# A nanobody against a ribbon-helix-helix protein of the CopG family

The target is a ribbon-helix-helix protein, CopG family, from Acidobacteriaceae.

Target sequence: MRVLPNTETRTLEDRLSRSKSRPARAYVAQARVTGPEQHELESAARRQGKALSEWARDVLLREARHSSGDAVFTELIATRMLMVNLLKPLALGEKVSPAWITEAMTMVRKEKHKAAQEVMQQYTQAAGKE

Starting nanobody sequence: QVQLQESGGGLVQAGGSLRLSCAASGSTSYLGRMGWYRQAPGKQRELVAVIHFTRTKYADSVKGRFTISRDNAKNTVYLQMDSLRPEDTAVYYCNADNMYSLDEEYWGQGTQVTVSS

Modelled complex:
């Protein structure tokens, strides 16, 4: 007599298979692509020395987490914030001391993530109105 | 698109006090440098007070009598005006710039402050 695993039994086996420090990968995220798209994706994975499925997982999770794109955009906004806040008093003939520069850098570091979110929303809203 | 709305102006006797408020609204919630200017009839608009992060600057004519402050969570700047004099009579304008834009500067419509003798 053959007994098929039930859902609870499969869940337990999935947990046990994680003994090598990774959760079981039980789900598939997928999209249909054309032949040329498939070739393009395979070439991109090969350039990084990855199987297509591993490369695709890494790219999809990176996009979902906004990890590297967010960092670049955030640092660009932080740089812009620093420039604006230092250039304005200079243009008005005010002195900019080292203590002031330190305060500006501290405030920019504190606010850069929130400012980047606000700037990105402005681009989305402006594009929607054009 | 930031809009600035002043409030708190009015008529007050010399020696009295007023508190002006300027609330910012619109597509950006982060204002950098904020300040108050005033313009009496027939005169040029002049700086009264400015606040940029923790740094404040005042016109000599109001030092010790006026205090600028801001609530960043509300995007609001305040001007506490004490020991008012008839020469403080003017339209008071709120001014702000954007923390991440060099060319975005905004002005309110103004609020009248009249100090009677």
């Amino acid at each position: 007599m053959r007994v098929l695993p039930n859902t609870e039994t499969r869940t337990l086996e999935d947990r046990l298979s994680r003994s090598k420090s990774r959760p079981a990968r039980a789900y598939v995220a997928q999209a249909r692509v054309t032949g040329p798209e498939q070739h393009e994706l395979e070439s991109a994975a090969r350039r990084q020395g990855k199987a297509l499925s591993e490369w695709a997982r890494d790219v999809l999770l990176r996009e979902a987490r906004h990890s590297s794109g967010d960092a670049v955009f955030t640092e660009l906004i932080a740089t812009r914030m620093l420039m604006v806040n230092l250039l304005k008093p200079l243009a008005l003939g005010e002195k900019v001391s080292p203590a002031w520069i330190t305060e500006a850098m501290t405030m920019v570091r504190k606010e850069k993530h929130k400012a980047a979110q606000e700037v990105m929303q402005q681009y989305t809203q402006a594009a929607g109105k054009e | 698109q930031v809009q600035l709305q002043e409030s708190g102006g009015g008529l007050v006797q010399a020696g009295g006090s007023l508190r002006l408020s300027c609330a910012a609204s619109g597509s950006t919630s982060y204002l950098g440098r904020m300040g108050w200017y005033r313009q009496a009839p027939g005169k040029q608009r002049e700086l009264v007070a400015v606040i940029h992060f923790t740094r404040t600057k005042y016109a000599d004519s109001v030092k010790g009598r006026f205090t600028i402050s801001r609530d960043n969570a509300k995007n609001t700047v305040y001007l506490q005006m004490d020991s008012l004099r008839p020469e403080d009579t003017a339209v008071y304008y709120c001014n702000a710039d954007n923390m991440y834009s060099l060319d975005e500067e905004y002005w309110g419509q103004g609020t009248q402050v009249t100090v009677s003798s």

Every structure and every change in binding described here was computed with a structure prediction model, and nothing was measured at the bench.

## CDR1 and CDR2 over the helices

The first candidate carried the substitution glycine 32 to tryptophan, in CDR1. It is predicted to bind more tightly than the starting sequence. Glycine 32 had made only marginal contact with the target's Asn85, whereas the tryptophan lay against target residues Met81, Asn85, Met107, Val108 and Glu111. A large aromatic side chain probably suits this mostly hydrophobic patch between helices. The gain outweighed the loss of a salt bridge between the binder's Lys57 and the target's Glu94. Tryptophan 32 became part of the parent sequence.

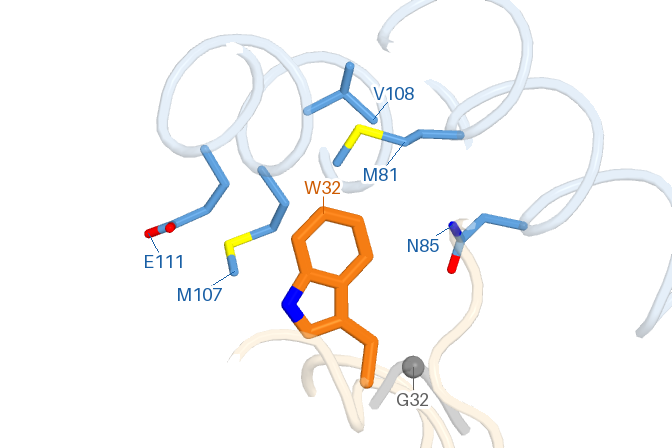
Glycine 32 to tryptophan, with the old side chain in gray, the new one in orange and target residues Met81, Asn85, Met107, Val108 and Glu111 in blue. Here and below, any dashes link polar atoms that lie close in one sampled model; the description keeps to bonds found in a majority of the models.

The next candidate changed threonine 54 to aspartate, in CDR2. This is predicted to weaken binding by a large margin, and the parent sequence was kept. Threonine 54 had hydrogen-bonded to the target's Glu103 through both its backbone and its side chain. With aspartate, the model found no placement it could trust. The likely reason is charge, since an acidic side chain here would face an acidic target residue.

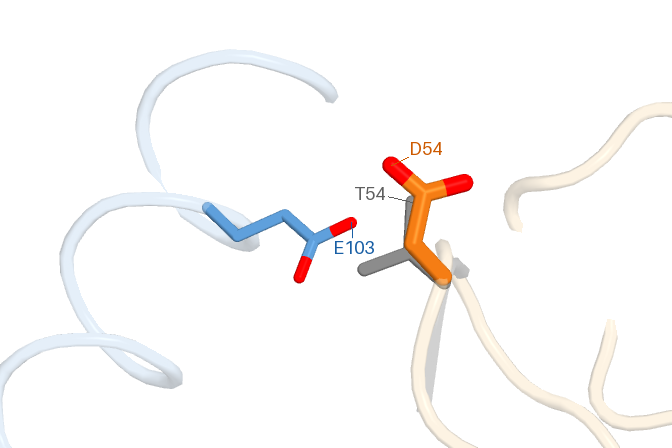
Threonine 54 to aspartate, laid onto the earlier design's pose, with the target's Glu103.

Three CDR1 substitutions then came together: serine 29 to threonine, tyrosine 30 to phenylalanine and arginine 33 to glycine. The candidate was far inferior by the score and was set aside. In the parent sequence, serine 29 hydrogen-bonded to the target's Lys114, tyrosine 30 sat against Glu111, Ala115 and Glu118 while bonding to the backbone of Ala115, and arginine 33 formed a salt bridge with Glu94. No reliable pose came back. Losing the tyrosine's hydroxyl and the arginine's charge may both have mattered, but the trial cannot separate the three changes.

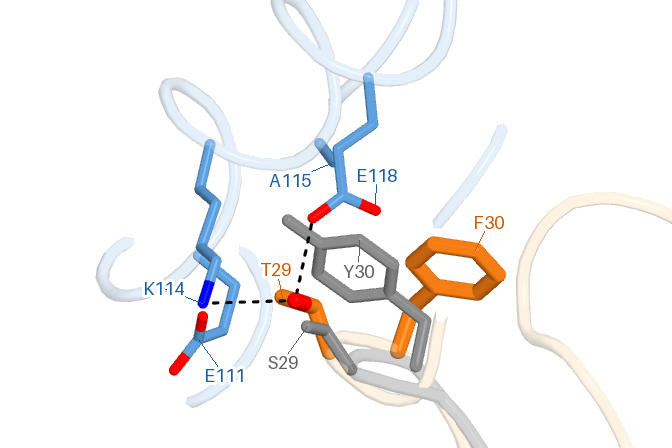
Serine 29 to threonine and tyrosine 30 to phenylalanine, with target residues Glu111, Lys114, Ala115 and Glu118.

Valine 50 to histidine, in CDR2, came next. It is expected to hurt badly, so the valine stayed. Valine 50 had only grazed the target's Glu94, and the histidine version gave no dependable pose. So slight a contact does not account for so large a drop, and the cause remains open.

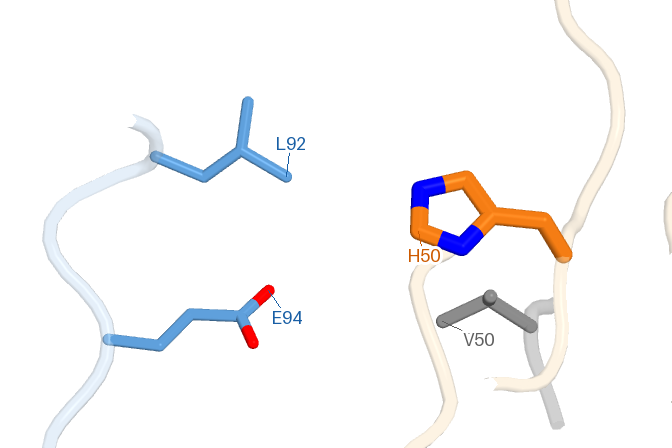
Valine 50 to histidine, with target residues Leu92 and Glu94.

## Charged and aromatic contacts of CDR2 and CDR1

Arginine 55 to lysine, in CDR2, is expected to enhance affinity, and it was carried forward. The arginine had rested against the target's Trp100 and formed a salt bridge with Glu103. The lysine kept the tryptophan contact but paired with Glu94, in the neighboring loop, instead. Positive charge suits either acidic partner, so the contacts do not show why lysine came out ahead.

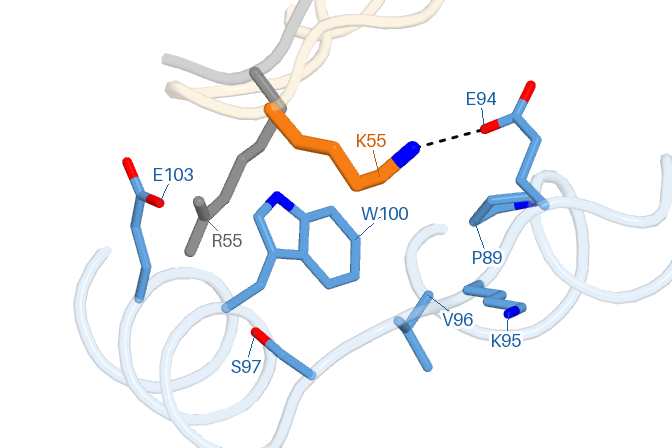
Arginine 55 to lysine, with target residues Pro89, Glu94, Lys95, Val96, Ser97, Trp100 and Glu103.

Tyrosine 30 to histidine, in CDR1, left predicted binding about the same, and the tyrosine was retained. The tyrosine had touched the target's Met81, Ala115 and Glu118 and hydrogen-bonded to the backbone of Ala115, while the histidine held no steady contact. The binder's Tyr100 also lost its hydrogen bond to the target's Gln122. A new hydrogen bond from the binder's Ser29 to the target's Glu118 may have offset part of this.

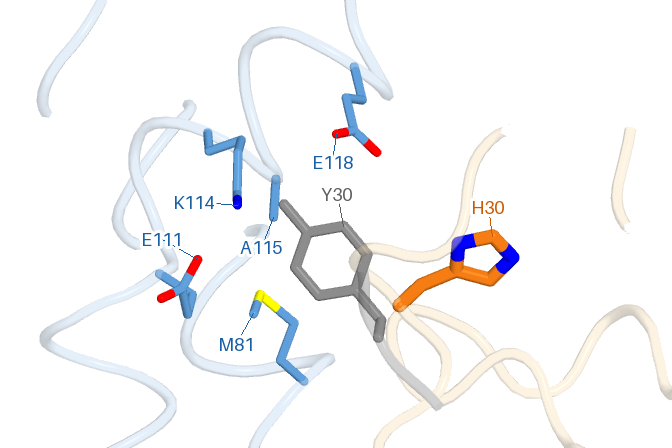
Tyrosine 30 to histidine, with target residues Met81, Glu111, Lys114, Ala115 and Glu118.

Lysine 57 to glutamate, in CDR2, is predicted to make essentially no difference, and the parent sequence stood. Both side chains lay against the target's Glu94, although the glutamate brought like charge close to it. Since the lysine was no longer in a salt bridge there, its charge was probably contributing little. The binder's Arg33 also gained a contact with the target's Lys88.

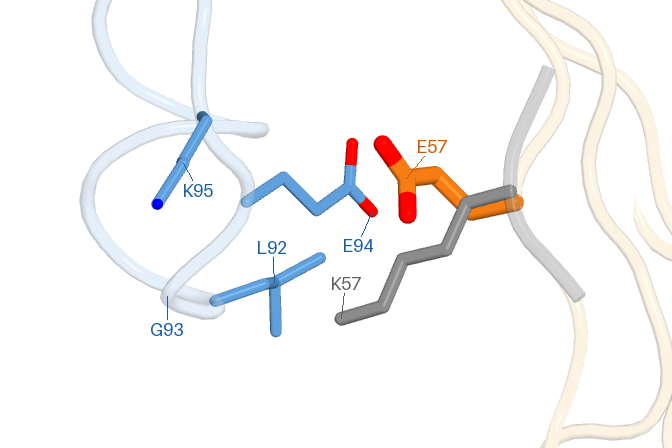
Lysine 57 to glutamate, with target residues Leu92, Gly93, Glu94 and Lys95.

Phenylalanine 53 to leucine, also in CDR2, was neither superior nor inferior by the score, and the phenylalanine remained. It had nestled among the target's Asn85, Trp100, Glu103, Ala104 and Met107; leucine kept all of these but Asn85. The binder's Tyr30 lost its contacts with the target's Met81 and Ala115. Leucine is smaller but still hydrophobic, which may be why the site tolerated it.

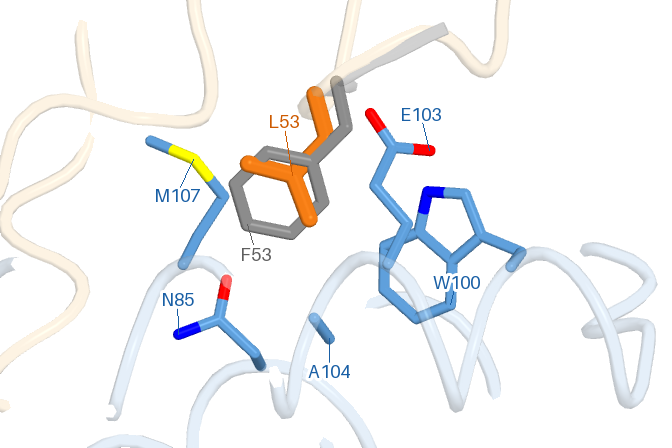
Phenylalanine 53 to leucine, with target residues Asn85, Trp100, Glu103, Ala104 and Met107.

## The start of CDR1 and its neighbors in CDR3

Serine 29 to tryptophan, in CDR1, is predicted to weaken binding severely, and it was not adopted. The serine had hydrogen-bonded to the target's Lys114. No trustworthy pose was found with tryptophan, whose bulk is probably a poor match for a spot held by a small polar residue.

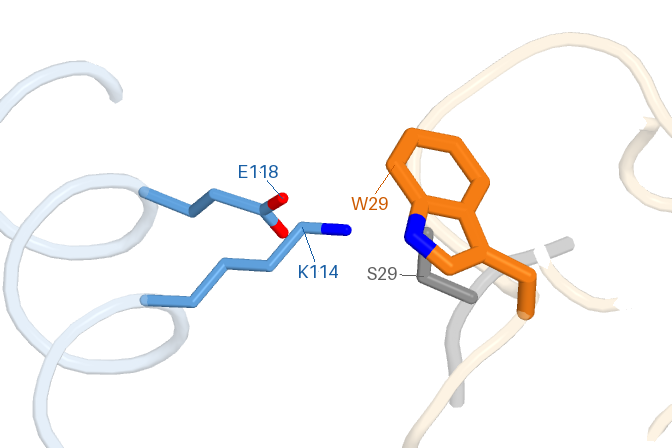
Serine 29 to tryptophan, with target residues Lys114 and Glu118.

The same serine was then changed to valine. This candidate, too, is predicted to bind much more weakly, leaving serine 29 in place. Valine is much closer to serine in size but cannot hydrogen-bond to the target's Lys114 through its side chain. That loss may explain part of the drop, though again the model gave no pose to check it against.

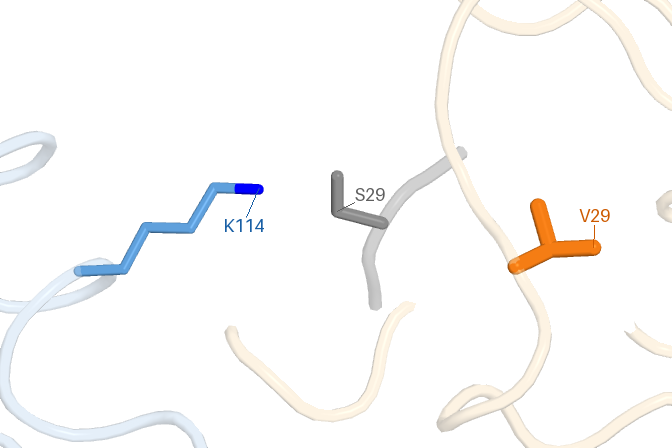
Serine 29 to valine, laid onto the earlier design's pose, with the target's Lys114.

Another candidate combined tyrosine 30 to threonine and arginine 33 to tyrosine in CDR1 with tyrosine 100 to leucine in CDR3. Affinity is expected to be greatly reduced, and none of the three was kept. Besides the tyrosine 30 contacts and the arginine's salt bridge with the target's Glu94, the parent sequence had tyrosine 100 against Met81 and Val119 and hydrogen-bonded to Gln122. The set removed a positive charge and two aromatic rings that touched the target. Without a reliable pose, the damage cannot be assigned to any one of them.

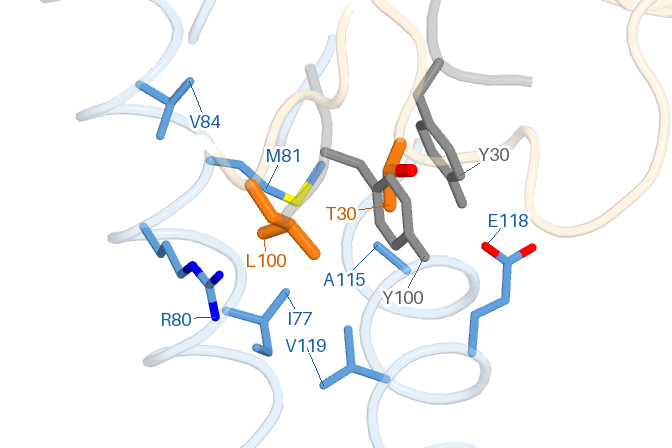
Tyrosine 30 to threonine and tyrosine 100 to leucine, with target residues Ile77, Arg80, Met81, Val84, Ala115, Glu118 and Val119.

## The middle of CDR2

Phenylalanine 53 to tyrosine is predicted to hurt binding greatly, so the phenylalanine stayed. The tyrosine still met the target's Trp100, Glu103 and Met107, but contact with Asn85 and Ala104 was gone. Elsewhere in the binder, Met99 lost its backbone hydrogen bond to the target's Asn85, and Tyr100 its bond to Gln122. The added hydroxyl probably fits poorly where both phenylalanine and leucine, purely hydrophobic, were accepted.

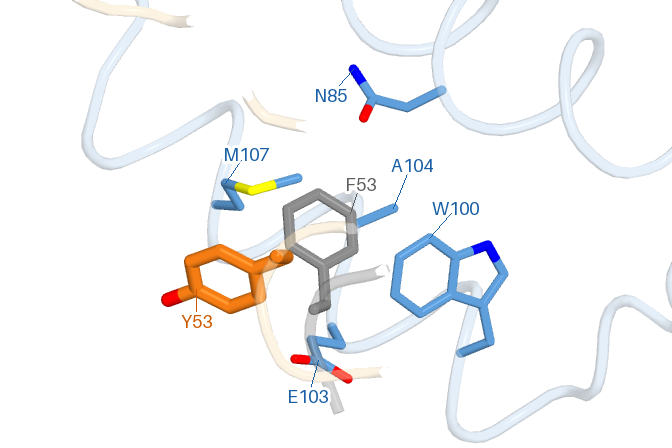
Phenylalanine 53 to tyrosine, with target residues Asn85, Trp100, Glu103, Ala104 and Met107.

Lysine 55 to proline was far inferior by the score, and the lysine was kept. That lysine had paired with the target's Glu94 and lain along Trp100; the proline version yielded no dependable pose. Proline's rigid ring may not suit the loop at this point.

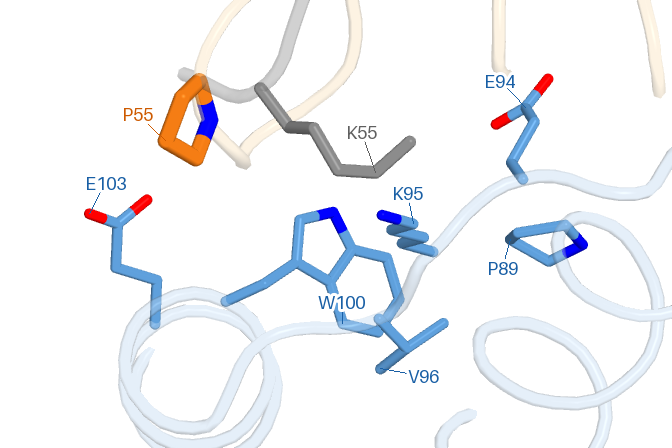
Lysine 55 to proline, with target residues Pro89, Glu94, Lys95, Val96, Trp100 and Glu103.

With lysine 55 to phenylalanine, predicted binding was about level with the parent sequence, which was left unchanged. The salt bridge to the target's Glu94 disappeared, while the new ring rested against Ala99, Trp100 and Glu103. Aromatic contact with the tryptophan may have made up for the missing charge.

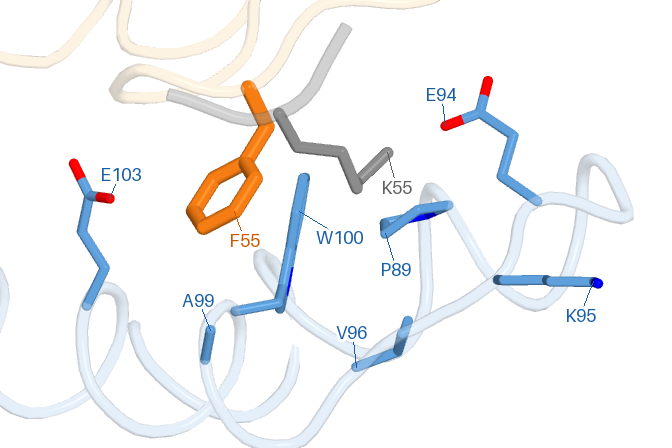
Lysine 55 to phenylalanine, with target residues Pro89, Glu94, Lys95, Val96, Ala99, Trp100 and Glu103.

## CDR2 and CDR3 together

The next candidate joined histidine 52 to glutamine, in CDR2, with tyrosine 100 to arginine and leucine 102 to glutamine, both in CDR3. It is predicted to strengthen binding, and all three were adopted. Glutamine 52 kept the hydrogen bonding to the target's Asn85 and the contact with Trp100, but gave up Pro89. Arginine 100 stayed against Met81 and Val119, touched Ala115, and exchanged the hydrogen bond to Gln122 for a salt bridge with Glu118. Residue 102 had no steady contact before or after. The new salt bridge is a plausible source of the gain, but no candidate tested it alone.

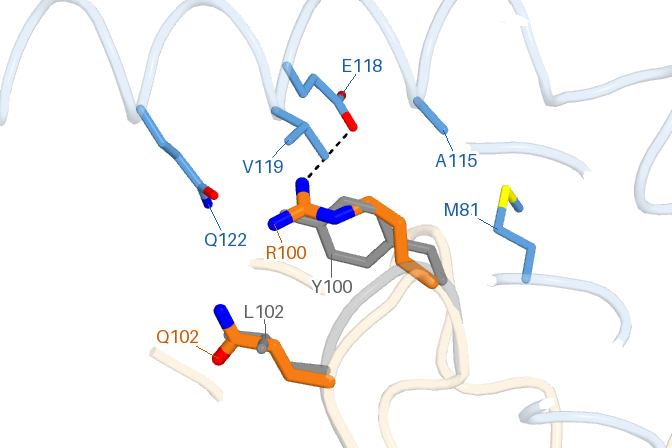
Tyrosine 100 to arginine and leucine 102 to glutamine, with target residues Met81, Ala115, Glu118, Val119 and Gln122.

That last candidate was also the best of the run, and is predicted to bind far more tightly than the starting sequence. Its modelled interface carries only moderate confidence.

Final nanobody sequence: QVQLQESGGGLVQAGGSLRLSCAASGSTSYLWRMGWYRQAPGKQRELVAVIQFTKTKYADSVKGRFTISRDNAKNTVYLQMDSLRPEDTAVYYCNADNMRSQDEEYWGQGTQVTVSS

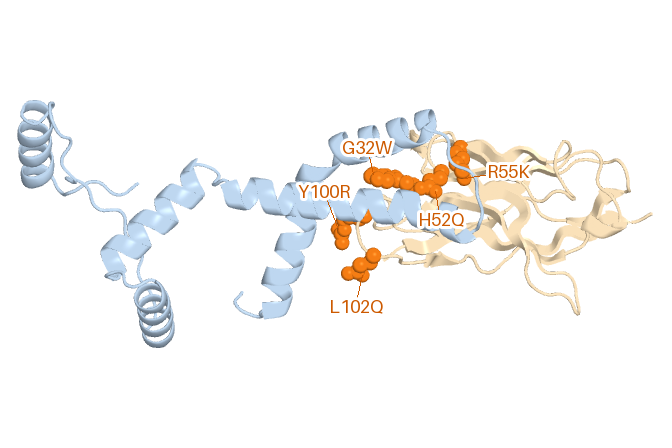
The whole final complex, with the target in pale blue, the binder in pale orange and the side chains that differ from the start as orange spheres.

## What this target wants from a binder

The predictions favor a large aromatic at binder position 32, over the target's Met81, Met107 and Val108, and a purely hydrophobic side chain at 53, where phenylalanine and leucine scored alike and tyrosine did much worse. Position 29 favors a small polar residue: serine outscored both tryptophan and valine, while threonine was tried only in company.

Near the target's acidic Glu94 and Glu103, position 55 accepts lysine or phenylalanine but not proline, and position 54 favors threonine over aspartate. Position 57 tolerates either charge. Arginine 33, paired with Glu94, seems worth keeping, though it was replaced only alongside other residues. Position 30 is more forgiving than its contacts suggest, given the result with histidine. Valine 50 is best left alone, for reasons the contacts do not reveal.

Arginine at 100, near the target's Glu118, and glutamine at 52, beside Asn85, belong to the best-scoring design, but their separate contributions are unknown. What the predictions most clearly advise against is an acidic residue facing Glu103, a polar group added to the ring at 53, and bulk or lost polarity at 29.